Interviewer: The target is the DnaA protein helix-turn-helix from Chitinophagaceae: MPKNQSRVNTISPVYREMIEKVTDATCQYFSVTKDQLTSEYKLSNARHLCFYIIMENAKGVYDYDIGKFFNRKRTAVQYGIGCVSAHVNIYRQTLGDLNAIVGIANTFEKKYEWHLQPISIQR

The starting binder is: LSKRALRKLLKAFGDLISEYQSILKNAKEDDDDDIDEEELLKDLMSDFEASYEKAVAEEAEEEEEEA

The predicted pose of the binder on its target:
């Protein structure tokens, strides 16, 4: 058995709960399952909105960590976040979707104390 | 689509392509094995469709406001 078992879980329990609740909120908002959100390429936009919210709120979490949760390469996570960052300035629906998901996630019963911030853009 | 909506769509497509190309370029320069080109391409194709749908929805909202 490897002696490096202590490295398997570098993410704090608070951030792990946050990731799980944002994922659940995304699934609820788009009426899909976690398995669908993780595996179906046609849900790329929904999945990338989820990545963006996590990265904006969980400052100790890296794109590699998110990728492990979603069984995606780090580069796929980075691509998705970059696309959402670009499109939030083009489409009202992108910002609306982000904030709807944030609102849902903040309503869930939580073991730890945290609150997601609404997404805002300049102009 | 109106000219305004088409300009938004072309901008959105360009941003998707630019991000895709940036990721591929950086991975090649860093010799990064943590990349799957097919995975990214499938996401890119899906994102084109999603961006088109957003452009259509926004134009429909604008027409409704005028009525």
């Amino acid at each position: 058995m490897p002696k490096n078992q202590s490295r398997v879980n570098t993410i704090s329990p608070v951030y792990r709960e946050m990731i799980e609740k944002v994922t659940d909120a995304t699934c609820q908002y788009f009426s899909v399952t976690k398995d669908q959100l993780t595996s179906e390429y046609k849900l790329s936009n929904a999945r990338h909105l989820c990545f963006y919210i996590i990265m904006e709120n969980a400052k100790g979490v890296y794109d590699y960590d998110i990728g492990k949760f979603f069984n995606r390469k780090r580069t796929a996570v980075q691509y998705g976040i970059g696309c959402v960052s670009a499109h939030v300035n083009i489409y009202r629906q992108t910002l609306g979707d982000l904030n709807a998901i944030v609102g849902i996630a903040n309503t869930f019963e939580k073991k730890y104390e945290w609150h997601l911030q609404p997404i805002s853009i300049q102009r | 689509l109106s000219k305004r909506a088409l300009r938004k769509l072309l901008k959105a497509f360009g941003d998707l392509i630019s991000e895709y190309q940036s990721i591929l370029k950086n991975a090649k320069e860093d010799d990064d094995d943590d990349i799957d080109e097919e995975e990214l391409l499938k996401d890119l194709m899906s994102d084109f469709e999603a961006s088109y749908e957003k452009a259509v929805a926004e134009e429909a909202e604008e027409e409704e406001e005028e009525a």

Designer: All structures and binding effects here are model predictions, so experiments might show something different.

Interviewer: Can the binder variant D36Y+S51H out-bind the start, our first reference?

Designer: No, it is predicted to fall far short, with no reliable bound arrangement. D36 only grazes the target, whereas S51 hydrogen-bonds to the target's Y91. Histidine may crowd that spot, but either edit could be responsible.

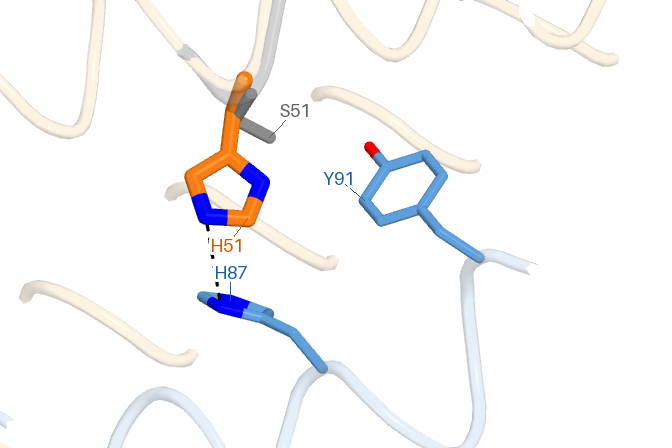
S51H beside the target's H87 and Y91, with the old side chain gray, the new orange and target residues blue. These views use one predicted model apiece and draw its polar contacts as dashes; a bond that most other predictions lack is treated as absent in the text.

Interviewer: What's the likely effect of K11R+K54M?

Designer: Likely a gain, making this the reference. R11 keeps lysine's contact with the target's I90. M54 trades a hydrogen bond to the target's N45 for packing against H87 and Q93, while retaining Y91. Methionine plausibly suits those rings, though its contribution isn't isolated.

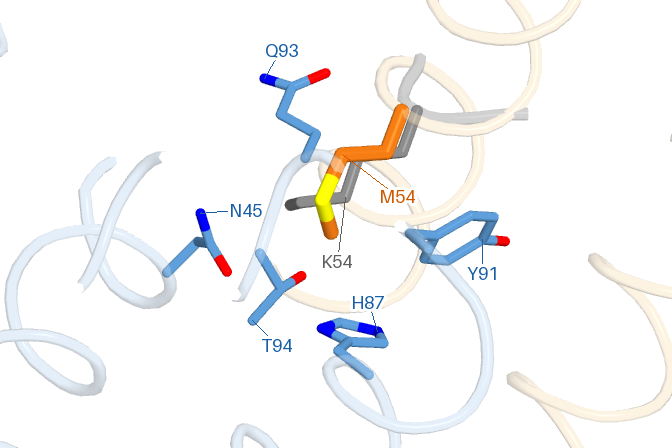
K54M with the target's N45, H87, Y91 and Q93.

Interviewer: Does binding get worse or better with I35V+D43S?

Designer: Worse, most likely. V35 still meets the target's T75. D43 forms a salt bridge with the target's R47 and lies against S44, H48 and Y79; short, neutral serine keeps only Y79, which probably explains the drop.

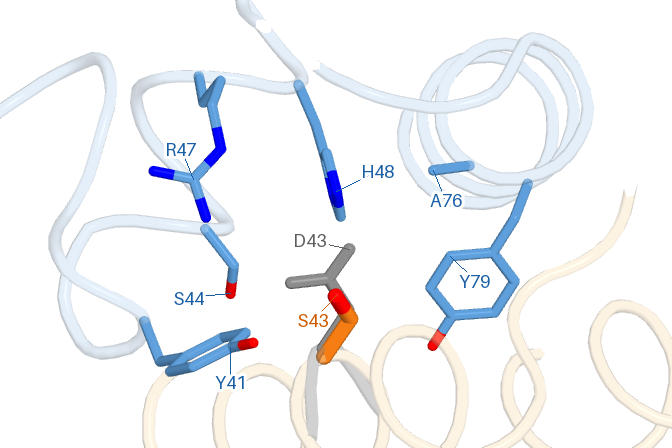
D43S with the target's S44, R47, H48 and Y79.

Interviewer: Can K8R+E58Q beat the reference?

Designer: Yes, in the predictions, and both edits carry forward. R8 still rests on the target's I90. Q58 keeps a hydrogen bond to the backbone of the target's R92, and its packing moves from Y91 to R92. The binder's E65 gains a salt bridge to that arginine, which may help.

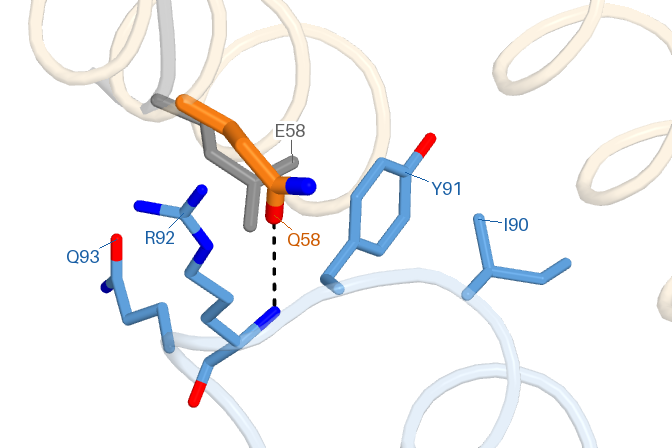
E58Q with the target's Y91 and R92.

Interviewer: What should we expect from L16G+D32Y+L40R+D47N?

Designer: Likely a large loss, with no dependable complex. L16 normally contacts the target's C83, D32 pairs with R74, L40 sits against A76 and Y79, and D47 hydrogen-bonds to S44 and Y79. With nonpolar packing and negative charges changing together, no single cause stands out.

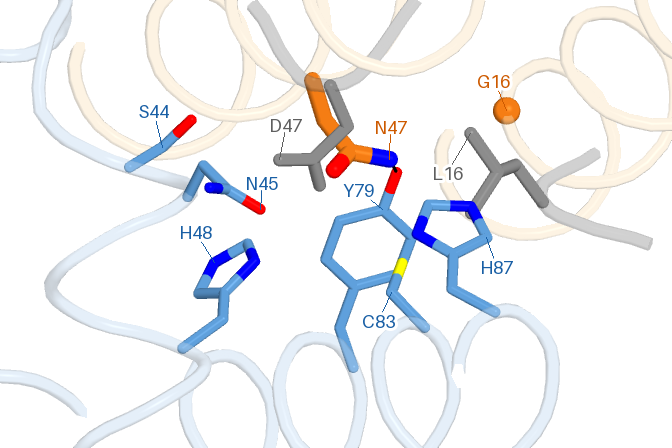
D47N and L16G with the target's S44, Y79 and C83.

Interviewer: Is binding worse or better with A12G+D36S?

Designer: Most likely neither, so the reference stays. Position 12 exchanges packing on the target's Y91 for a backbone hydrogen bond to H87, while the binder's S51 and M54 lose H87, perhaps an even trade. Position 36 remains peripheral.

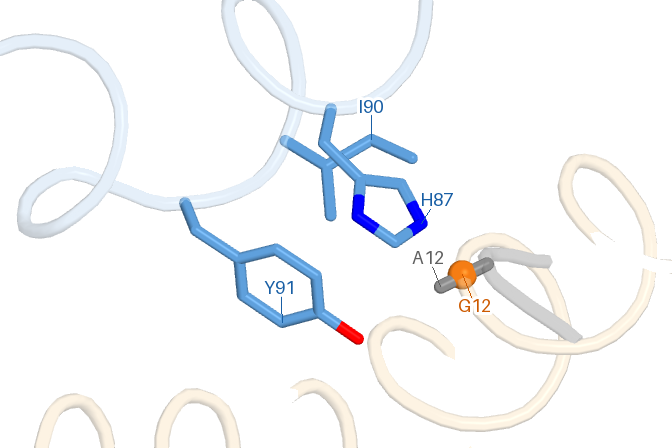
A12G with the target's H87 and Y91.

Interviewer: Can D15A+I35M outdo the reference?

Designer: No, the prediction is a tie. Alanine barely reaches the target's A86, which D15 lies against, and methionine takes over isoleucine's contact with T75. Both positions seem to have some latitude.

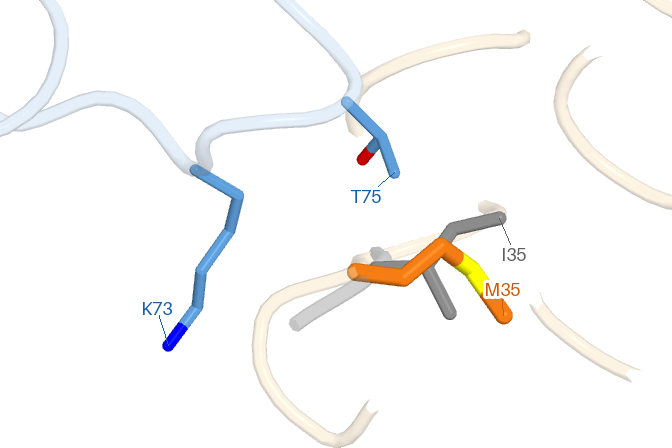
I35M with the target's K73 and T75.

Interviewer: What's the likely effect of I35M+K42M?

Designer: Likely no real change. M35 again meets the target's T75, and M42 rests on Y41 as lysine does. That ring may need only a hydrocarbon stretch beside it, which both side chains offer.

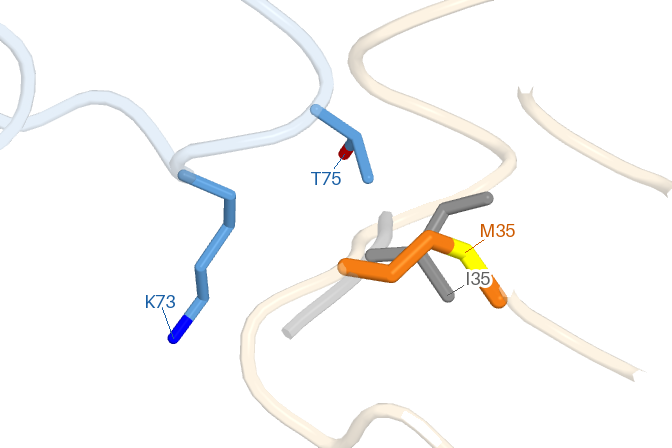
I35M near the target's K73 and T75.

Interviewer: Does D43E+A50R weaken or strengthen binding?

Designer: Weakens it, most likely. E43 keeps the salt bridge to the target's R47 and adds one to R72, but loses S44. R50 stays on the target's N45 and pairs with D97. The contacts don't readily explain the decline; the longer side chains may fit less comfortably.

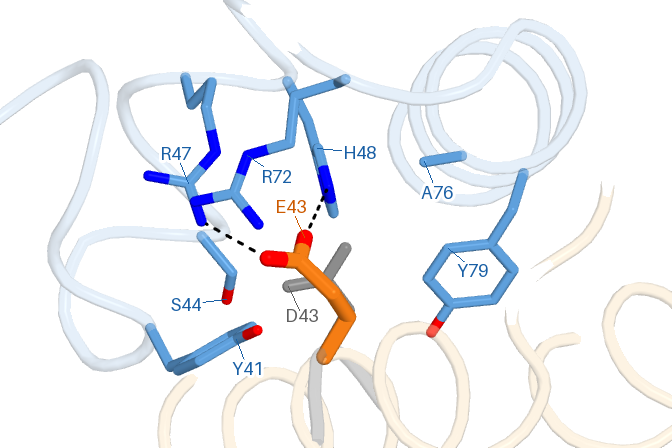
D43E with the target's S44, R47, H48 and R72.

Interviewer: Can E19N+S51N out-bind the reference?

Designer: No, it is expected to fall short. N19 stays against the target's Y79 and G82, adding a hydrogen bond to Y79's backbone. N51 preserves serine's bonds to the target's H87 and Y91, but the binder's M54 loses H87 and A55 loses Y91. Extra bulk at 51 may displace those neighbors.

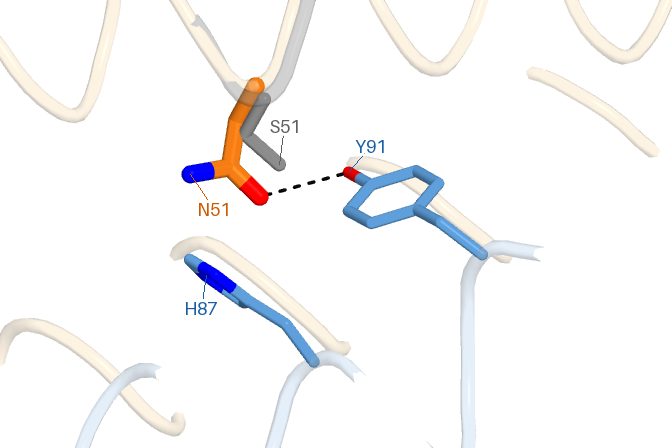
S51N with the target's H87 and Y91.

Interviewer: What is L9R+E61R likely to do?

Designer: Likely reduce binding. L9 only brushes the target's Y91, and R9 makes no lasting contact. E61 forms a salt bridge with the target's R92, so arginine there puts positive charges together, a plausible penalty.

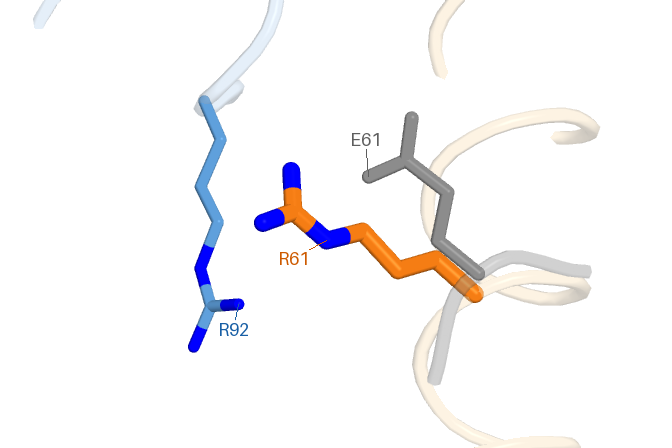
E61R with the target's R92.

Interviewer: Is binding worse or better with A50T+M54S?

Designer: Worse, most likely. T50 keeps alanine's contact with the target's N45. S54 retains Y91 but loses methionine's reach to H87 and Q93, suggesting that this patch prefers a longer, nonpolar side chain.

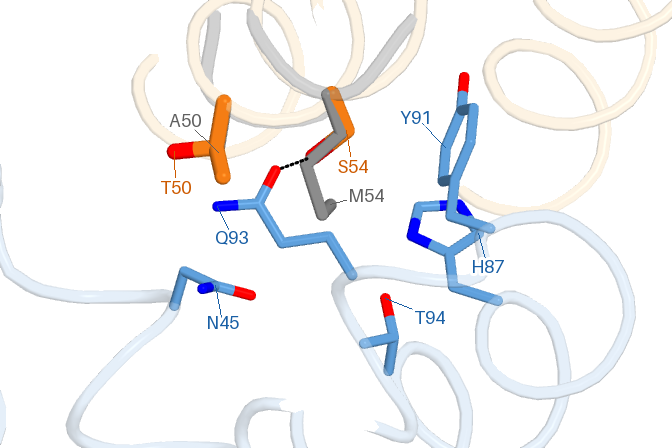
M54S and A50T with the target's N45, H87, Y91 and Q93.

Interviewer: Can D15I+I35Q beat the reference?

Designer: No, predicted binding drops. I15 still touches the target's A86, while Q35 replaces packing on T75 with a hydrogen bond. Nearby, the binder's D34 and E39 lose salt bridges to the target's R74 and R72, though D30 picks up R74. Polar glutamine may unsettle this loop.

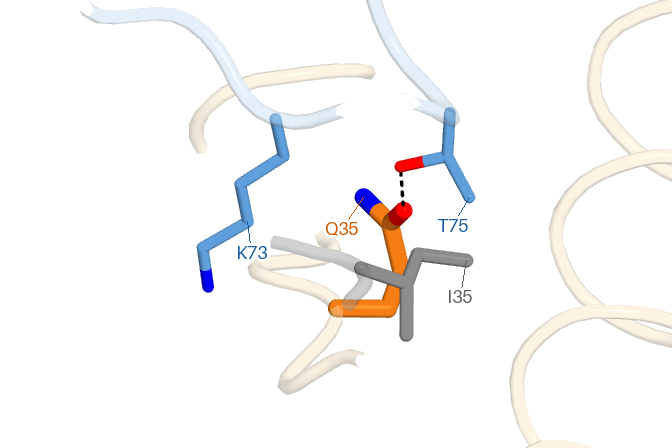
I35Q with the target's K73 and T75.

Interviewer: What's the likely effect of D43T+A50M?

Designer: Likely a large loss. M50 stays on the target's N45, but T43, like serine, keeps only Y79 and gives up the R47 salt bridge. Every replacement of D43 fares worse, suggesting that both its charge and its length matter, although each comes with another edit.

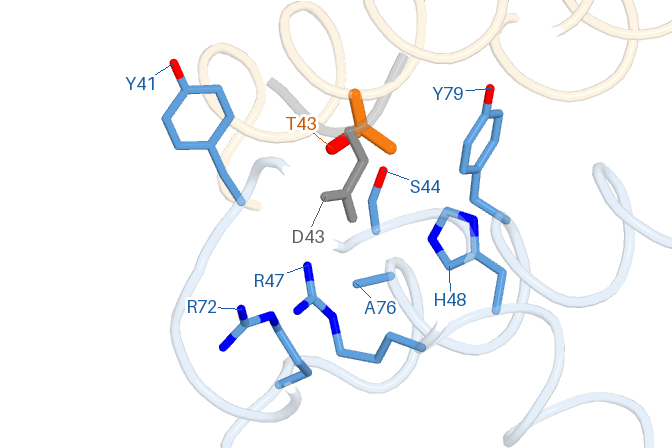
D43T with the target's S44, R47, H48 and Y79.

Interviewer: Does binding get worse or better with A12G+D15A+D33E+K42M?

Designer: Better, most likely, and this becomes the reference. G12 swaps packing on the target's Y91 for a backbone bond to H87, A15 only skims A86, and M42 keeps Y41. Position 33 has no stable contact either way. Smaller residues may let the first helix settle closer, but A12G, D15A and K42M each appear in earlier ties, so the cause is unclear.

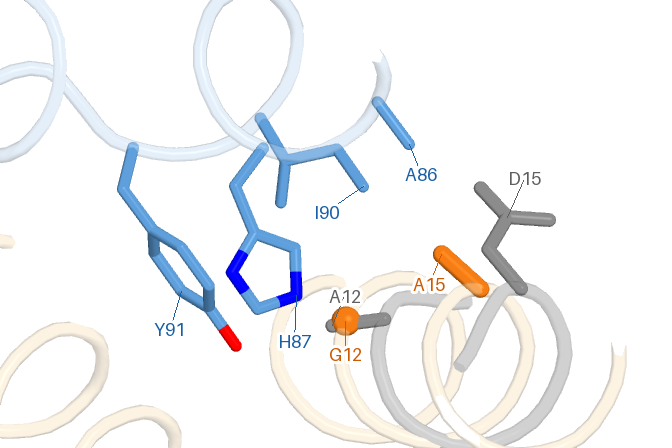
A12G and D15A with the target's A86, H87, I90 and Y91.

Interviewer: Can R11L+D47Y+A55I+Q58W out-bind that reference?

Designer: No, it is predicted to fall far short. Y47 gives up hydrogen bonds to the target's S44 and Y79 for packing against N45, H48 and C83. L11 nearly loses the target's I90, I55 loses Y91, and W58 lies on Y91 and Q93 without the R92 backbone bond. Bulkier side chains apparently don't compensate for the lost hydrogen bonds.

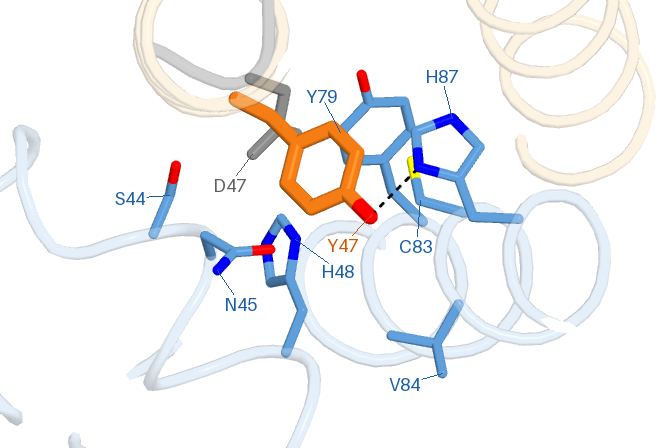
D47Y with the target's S44, N45, H48, Y79 and C83.

Interviewer: Which design comes out best overall?

Designer: The one carrying K8R+K11R+A12G+D15A+D33E+K42M+K54M+E58Q, predicted to bind far better than the start, with a confidently modelled interface: LSKRALRRLLRGFGALISEYQSILKNAKEDDDEDIDEEELLMDLMSDFEASYEMAVAQEAEEEEEEA

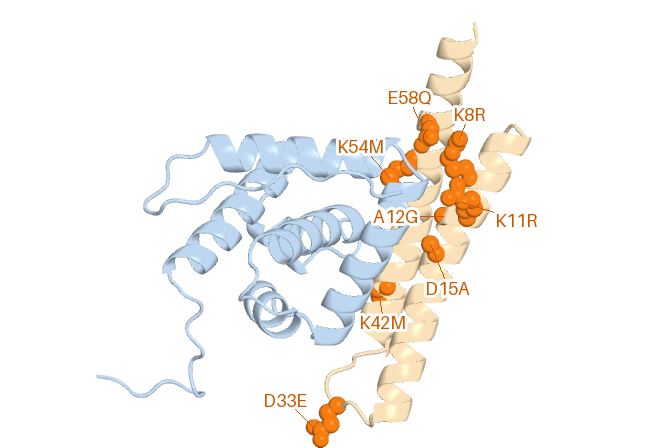
The final complex, target pale blue and binder pale orange, with side chains that differ from the start as orange spheres.

Interviewer: What does this target want from a binder?

Designer: The predictions favor nonpolar and aromatic packing around the target's Y79 and C83, supplied by the binder's L16, Y20, I23, L40 and L44. Alongside, they favor short acids: D43 for the target's R47, and D47 for S44 and Y79.

Around the target's H87 and Y91, they favor small residues at binder positions 12, 50, 51 and 55, with serine's hydrogen bonding at 51 and methionine's reach at 54. Q58 bonds to the backbone of the target's R92, and a nonpolar residue at 35 suits T75.

Acids meet the target's other arginines: the binder's D32 and D34 face R74, E39 faces R72, and E61, E62 and E65 face R92.

The predictions argue against replacing D43 or D47, enlarging 50 or 51, shortening 54, and placing positive charge beside the target's R92. Since the edits come in groups, these single-position preferences remain inferences.